Researcher: A phenylalanine sits on a helix of this target, among leucines and a run of acidic side chains. The target is a plasmid stabilization protein from Verrucomicrobiota, possibly just one domain, and the binder is a nanobody, numbered sequentially along its chain.

Target: MKSQPVEYLERIEDDLLQAFDFYDSWLADGAEKFTEKFDDAIRWIEWNPELYPKKYRFYRRVILQRSYYAVYYVIEERVTTVVAVLDMRQEPKRIRQMLEARRKLLRAKRNQKWRR

Starting nanobody: EVQLLESGGGLVQPGGSLRLSCAASGRLRVIFTMAWFRQAPGKERELVSEISIIDSTNYADSVKGRFTISRDNSKNTLYLQMNSLKPEDTAVYYCNAILVSRGTKTSYWGQGTLVTVSS

The two are predicted to dock like this:
Amino acid sequence: MKSQPVEYLERIEDDLLQAFDFYDSWLADGAEKFTEKFDDAIRWIEWNPELYPKKYRFYRRVILQRSYYAVYYVIEERVTTVVAVLDMRQEPKRIRQMLEARRKLLRAKRNQKWRR
Amino acid sequence: EVQLLESGGGLVQPGGSLRLSCAASGRLRVIFTMAWFRQAPGKERELVSEISIIDSTNYADSVKGRFTISRDNSKNTLYLQMNSLKPEDTAVYYCNAILVSRGTKTSYWGQGTLVTVSS
Repeated sequence: MKSQPVEYLERIEDDLLQAFDFYDSWLADGAEKFTEKFDDAIRWIEWNPELYPKKYRFYRRVILQRSYYAVYYVIEERVTTVVAVLDMRQEPKRIRQMLEARRKLLRAKRNQKWRR
Repeated sequence: EVQLLESGGGLVQPGGSLRLSCAASGRLRVIFTMAWFRQAPGKERELVSEISIIDSTNYADSVKGRFTISRDNSKNTLYLQMNSLKPEDTAVYYCNAILVSRGTKTSYWGQGTLVTVSS
């Protein structure tokens, strides 16, 4: 089964605010344009989580069209989880460190799901 | 500049159901959060439920399990499915949206729709 729902770590709200600030600093309607690209990518990820390649361990990456930003996600058993939305111009080692830190948050969230 | 239009309120018996809608129109920017608030006579306006740009939801304890918030981004429309309604749910329900542009958050409110739960 290829299609499955997309979920987000809470930290993604902060990633989006940072991207909005960046895009608004150099484009008219920058946040709106970024959001269109982000929403399009999420629809494709939801339709087929395996559409985009793994770039580090099990983290998959989609580069937003005509953008420096990428969406990083992991495929889980019943959901696909967006773990980071980052500017790719950062040093690769820093990106990998962020993904690992986000992975720890995801694991903690999953260990608590039975309490919901 | 932004308009929020609620609909779906009305009179319903206890145990019944209603579905509220809120359509956003006008000069739309990035909608970061949408929410339902309610205000009963003589009480302060209270948050009922909210949904963020990443579909993270939150519910007041008094409505958990009975109410479901959702949205349709293609129509810029927010919904509230209200089941198992109680007289205590009687209130004017308001749609709220927080828009973000250029580092500024701006809050917009609808005019409200009345929900009356009475036998």

How do they meet?

Modeller: The structures and binding changes here all come from computation, and none is measured. The nanobody's Val30, Phe32, Ile53 and Val100 gather around that phenylalanine, the target's Phe20. Each mutant is compared with the parent, meaning the best design so far.

Researcher: What is the expected affinity change for Ser101Gly, in CDR3?

Modeller: An increase, so this becomes the parent. Either residue only grazes the target's Asp24. However, the binder's Arg102 gains a salt bridge to the target's Asp29, and its Ile54 now rests against the target's Glu10. Glycine may let the loop settle more comfortably.

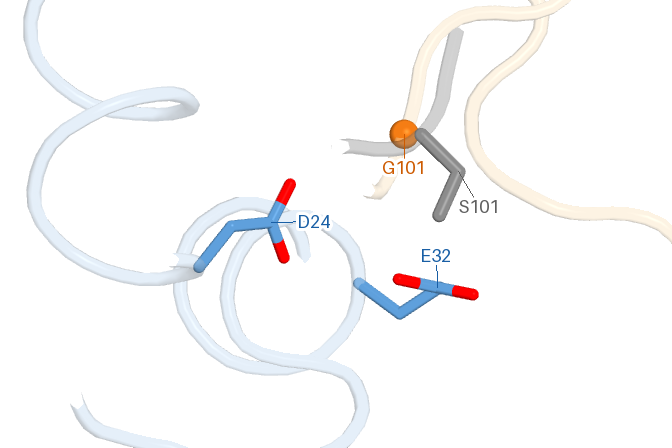
Ser101Gly near the target's Asp24 and Glu32, with the old side chain gray, the new one orange and target residues blue. Dashes in these pictures mark polar contacts in a single prediction; the description keeps to bonds found in a majority of the models.

Researcher: Does Arg29Tyr, in CDR1, leave affinity intact?

Modeller: No, predicted affinity drops sharply. The arginine lies against the target's Glu32, whereas tyrosine lies against Thr35, Glu36 and Asp39, and the pose shifts. The binder's Val30 leaves the target's Ala31 and Glu32, and its Phe32 leaves Phe20. The ring's new contacts seem to come at the expense of the central packing.

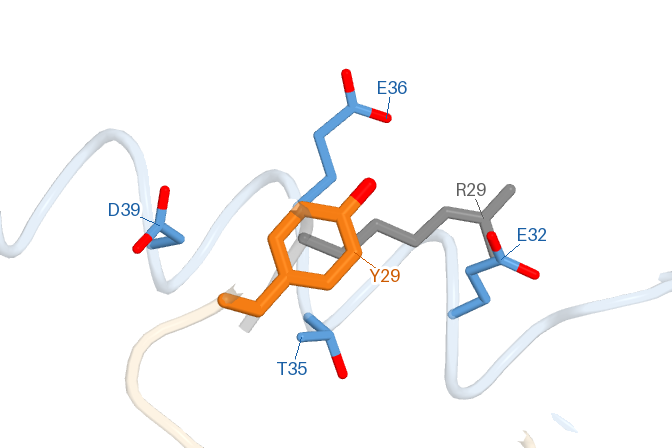
Arg29Tyr with the target's Glu32, Thr35, Glu36 and Asp39, the old binder laid onto the new pose.

Researcher: In short, what is the expected effect of Phe32Tyr/Arg102Leu?

Modeller: It should diminish binding. In CDR1, Phe32 packs against the target's Glu13, Leu17 and Phe20, but tyrosine keeps only Leu17. Leu102 retains the backbone hydrogen bond to the target's Asp24 but cannot form the salt bridge to Asp29. Either loss could be responsible.

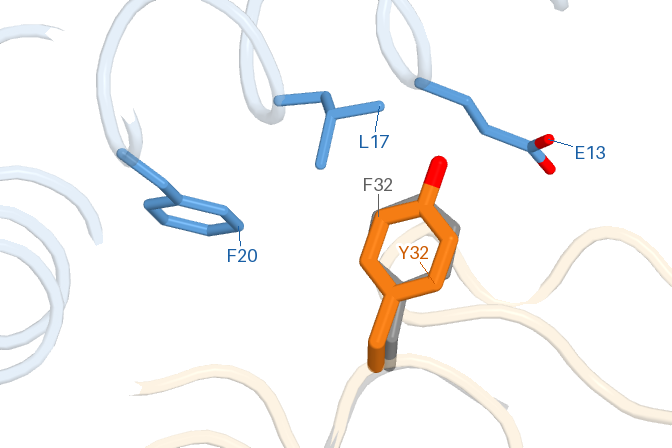
Phe32Tyr with the target's Glu13, Leu17 and Phe20.

Researcher: Say we engineer Ser56Arg into CDR2. Gain, loss, or no real change?

Modeller: A predicted gain, and we carry it forward. Serine hardly reaches the target's Glu10 and Glu13. Arginine lies along Glu10 and forms a salt bridge with Glu13, so its length and positive charge appear to suit this acidic end of the helix.

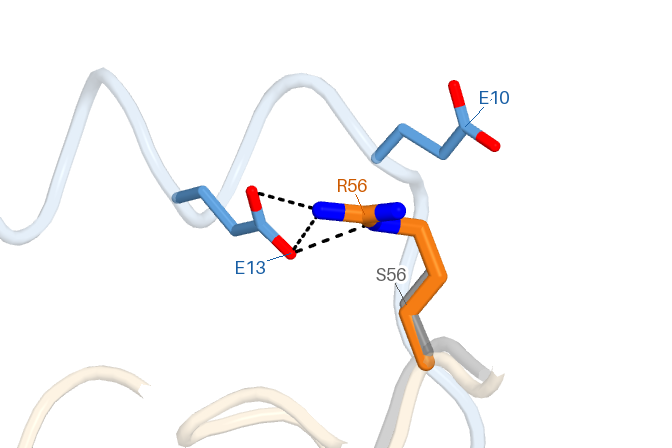
Ser56Arg with the target's Glu10 and Glu13.

Researcher: Weaker or stronger with Ile54Lys, also in CDR2?

Modeller: Much weaker in the prediction, with no reliable pose from which to read new contacts. Isoleucine nestles against the target's Tyr8, Glu10, Ile12 and Glu13. Despite the glutamates, this spot probably needs hydrophobic packing, and burying a lysine's charge would be costly.

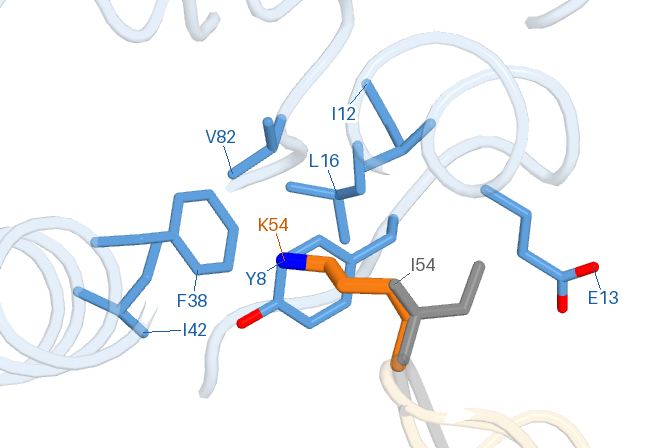
Ile54Lys laid onto the parent's pose, with the target's Tyr8, Ile12, Glu13, Leu16, Phe38, Ile42 and Val82.

Researcher: Claim: Arg102Asn/Gly103Asn, in CDR3, binds about as well as the parent. True or false?

Modeller: False; it is predicted to bind better and becomes the parent. Asn102 gives up the salt bridge to the target's Asp29 but keeps the backbone bond to Asp24. Where glycine only brushed Asp24, Asn103 packs against it, bonds to it through the binder's backbone, and hydrogen-bonds to the target's Ser25 and Asp21 backbone. Elsewhere, the binder's Arg27 pairs with Asp29 and its Lys105 meets the target's Leu17. The new hydrogen bonds plausibly help, though the two changes share the credit.

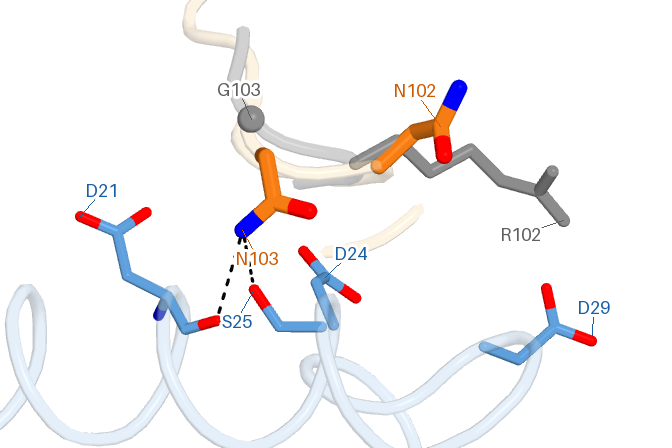
Arg102Asn/Gly103Asn with the target's Asp21, Asp24, Ser25 and Asp29.

Researcher: How is affinity expected to change with Arg27His, in CDR1?

Modeller: Not to speak of, so the parent stays. Histidine trades the salt bridge with the target's Asp29 for a hydrogen bond to its Glu32, and the binder's Arg29 also loses a bridge to Asp29. Those charge pairs may add little.

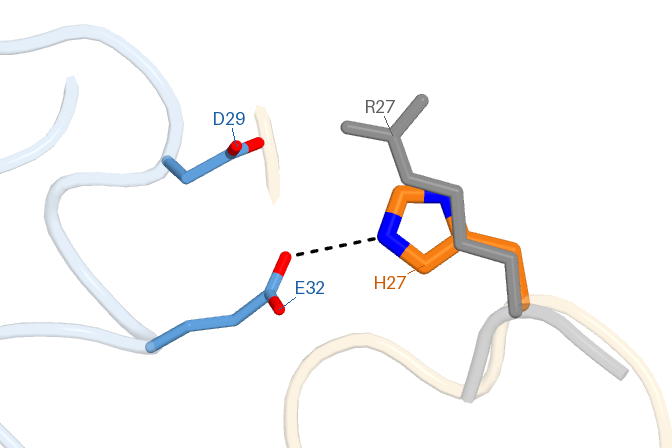
Arg27His with the target's Asp29 and Glu32.

Researcher: Does affinity survive Phe32Thr?

Modeller: No, the modelled drop is large. The phenylalanine ring spans the target's Glu13, Leu17 and Phe20, while threonine scarcely reaches Phe20. The binder's Lys105 also loses Leu17. A small polar side chain probably leaves this hydrophobic stretch poorly covered.

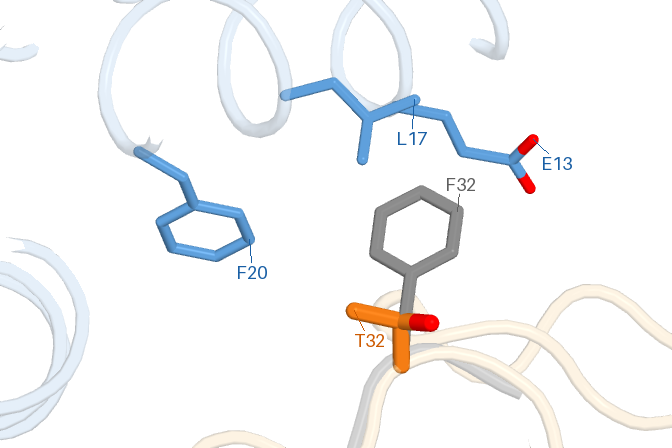
Phe32Thr with the target's Glu13, Leu17 and Phe20.

Researcher: Briefly, what should Ser52Arg/Ile53Tyr, in CDR2, do to binding?

Modeller: It is expected to diminish it. Arg52 replaces serine's hydrogen bond to the target's Glu13 with salt bridges to Glu10 and Glu13, but the binder's Arg56 loses its packing on Glu10 and its bridge to Glu13. Position 53 leaves the target's Phe20, as tyrosine packs against Leu16, Thr35 and Phe38 and hydrogen-bonds to Asp39. The new contacts seem to displace useful ones, though neither change can be singled out.

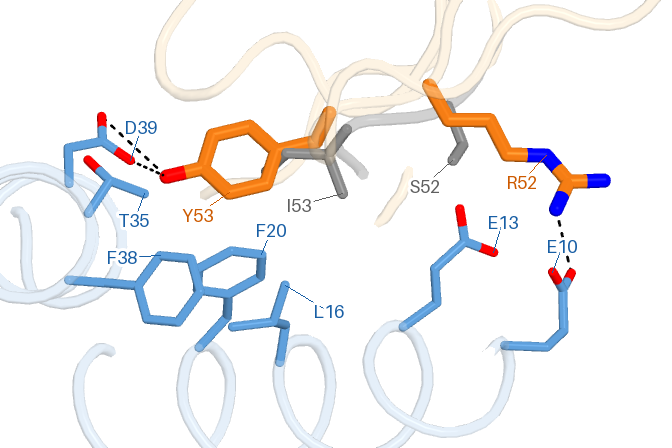
Ser52Arg/Ile53Tyr with the target's Glu10, Glu13, Leu16, Phe20, Thr35, Phe38 and Asp39.

Researcher: Suppose we introduce Gly101Asn. Gain, loss, or no real change?

Modeller: A large predicted loss. Position 101 still only skims the target's Asp24, but the binder's Asn103 loses its packing there and its bonds to Ser25 and the Asp21 backbone. Since serine also fares worse than glycine, I infer that the loop takes its best shape without a side chain here.

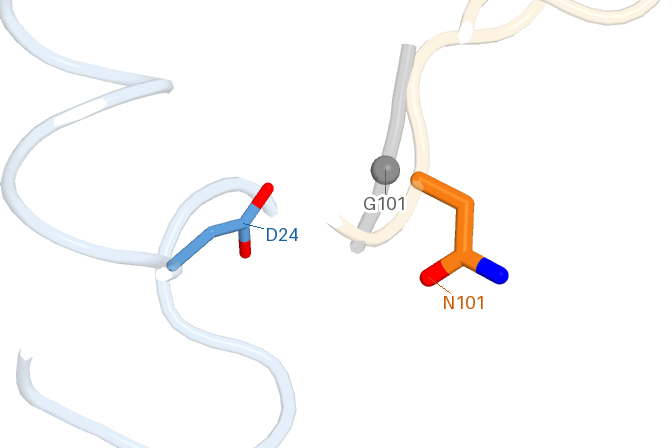
Gly101Asn beside the target's Asp24.

Researcher: Is Phe32Thr/Arg56Lys weaker or stronger?

Modeller: Far weaker, as computed. Thr32 touches the target's Phe20 but loses Glu13 and Leu17. Lys56 holds Glu10 but lacks arginine's bridge to Glu13, and the binder's Ser52 also lets go of Glu13. Phe32Thr is already very damaging alone, so this says little about the lysine.

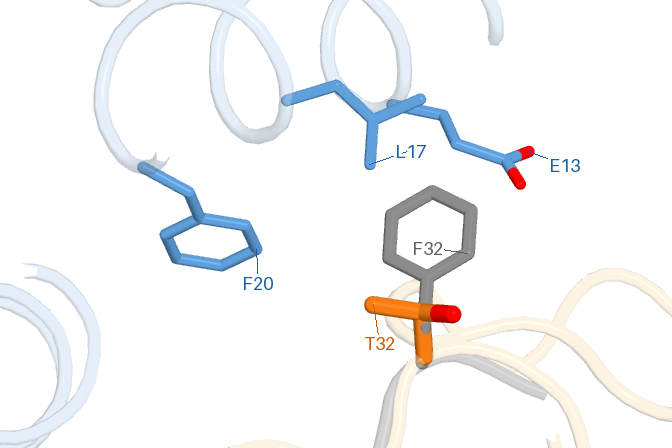
Phe32Thr, in the double mutant, with the target's Glu13, Leu17 and Phe20.

Researcher: True or false: Ser52Arg/Asn103Pro and the parent bind about equally.

Modeller: False; the mutant is predicted to bind worse. Arg52 again bridges to the target's Glu10 and Glu13, while the binder's Arg56 loses its Glu13 bridge, suggesting that the arginines compete. Proline has neither a backbone NH nor a polar side chain, and Asn103's hydrogen bonds give way to a faint touch on the target's Asp21. The binder's Phe32 also slips off Phe20. Both changes could contribute.

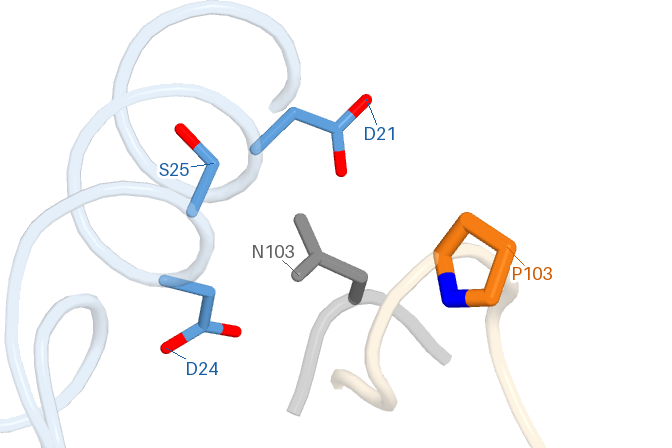
Asn103Pro with the target's Asp21, Asp24 and Ser25.

Researcher: What affinity change is expected from Arg56Ser/Asn103Gly?

Modeller: A decrease. Both positions return to their starting residues. Ser56 falls short of the salt bridges to the target's Glu10 and Glu13, and Gly103 keeps only the backbone bond to Asp24. That fits the earlier gains without showing how much each reversal costs.

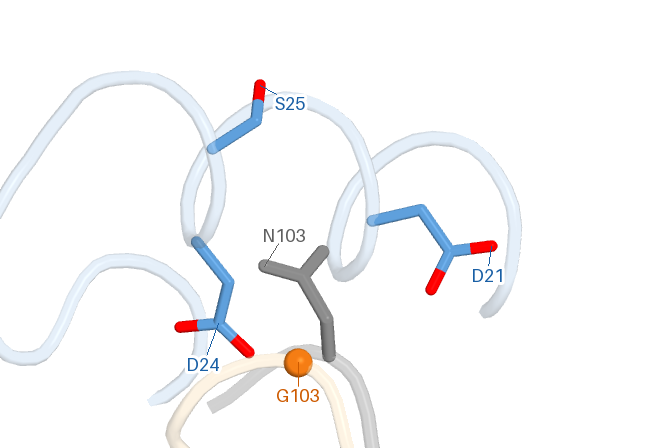
Asn103Gly with the target's Asp21, Asp24 and Ser25.

Researcher: Is affinity preserved with Val30Leu, in CDR1?

Modeller: No, it falls steeply in the prediction. Leucine keeps valine's contacts with the target's Phe20, Ala31 and Glu32 and adds Thr35. However, the binder's Ile53 loses Phe20 and its Arg27 loses the bridge to Asp29. The larger side chain may crowd a snug fit, although the contacts hardly explain so large a drop.

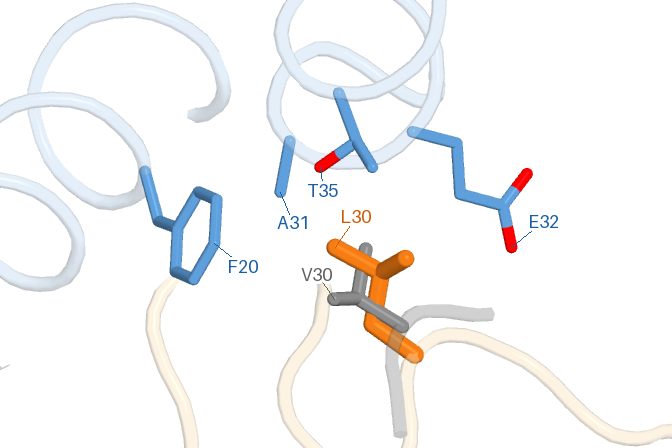
Val30Leu with the target's Phe20, Ala31, Glu32 and Thr35.

Researcher: And the short answer for Arg27Lys?

Modeller: It is expected to have essentially no effect, and we keep the parent. Lysine makes no lasting contact with the target, so the salt bridge to Asp29 goes. As with histidine, that bridge looks dispensable, perhaps because water competes well for such charges.

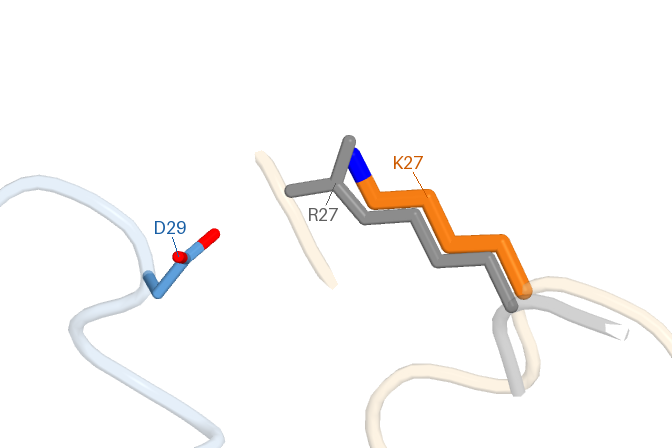
Arg27Lys near the target's Asp29.

Researcher: Say we put in Asn103Asp. Gain, loss, or neither?

Modeller: A predicted loss. Aspartate has nearly the same shape, but in place of asparagine's hydrogen bonds it sets a negative charge close to the target's Asp21 and Asp24. Repulsion is a likely cause. The binder's Arg29 also loses its hold on the target's Asp29 and Glu32, and its Lys105 leaves Leu17.

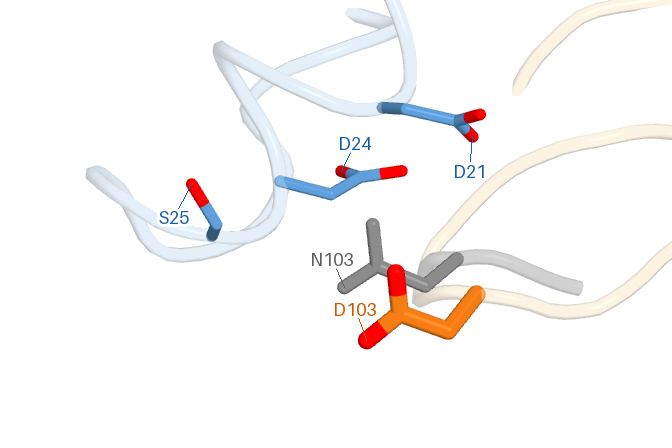
Asn103Asp with the target's Asp21, Asp24 and Ser25.

Researcher: Weaker or stronger with Ile53Val/Asn103Lys?

Modeller: Weaker, as modelled. The shorter Val53 loses the target's Phe20 and just brushes Leu16. Lys103 keeps the packing and backbone bond at Asp24 but loses the bonds to Ser25 and the Asp21 backbone, and gains no salt bridge. Either change could account for the decline.

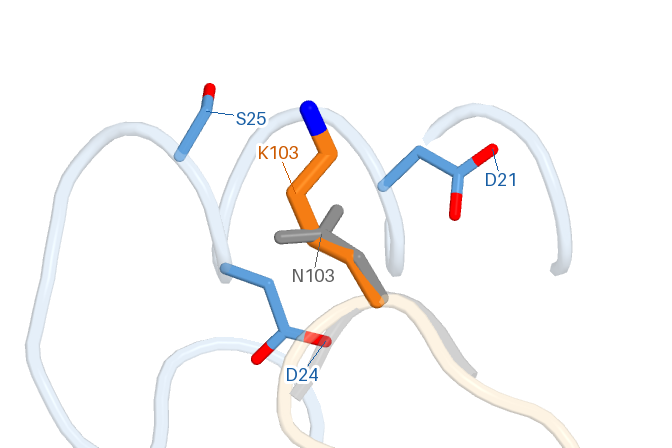
Asn103Lys with the target's Asp21, Asp24 and Ser25.

Researcher: Which design comes out best overall?

Modeller: The one carrying Ser56Arg/Ser101Gly/Arg102Asn/Gly103Asn. It has a confidently modelled interface and is predicted to bind far better than the start.

Its sequence is: EVQLLESGGGLVQPGGSLRLSCAASGRLRVIFTMAWFRQAPGKERELVSEISIIDRTNYADSVKGRFTISRDNSKNTLYLQMNSLKPEDTAVYYCNAILVGNNTKTSYWGQGTLVTVSS

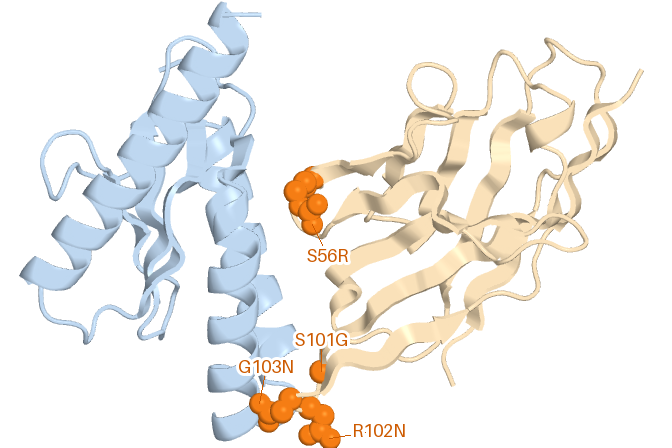
The whole final complex, with the target pale blue, the binder pale orange and side chains that differ from the start as orange spheres.

Researcher: So what does this target want from a binder?

Modeller: The predictions favor a closely fitted hydrophobic center with polar contacts on either side. The binder's Val30, Phe32, Ile53 and Val100 surround the target's Phe20, with a compact side chain preferred at 30 and a plain aromatic ring at 32. The binder's Ile54 supplies hydrophobic packing by the target's Tyr8.

On one flank, the target's Glu10 and Glu13 suit an arginine at binder position 56, with a small serine at 52. On the other, its Asp21, Asp24 and Ser25 suit a neutral hydrogen-bonding asparagine at binder position 103, following Gly101 and Asn102. Binder position 27 tolerates arginine, histidine or lysine.

The predictions argue against tyrosine at binder position 29, extra bulk at 30, a small polar residue at 32, lysine at 54, a side chain at 101 and negative charge at 103. Although the site is acidic, they favor added positive charge only where it reaches a partner without displacing existing contacts.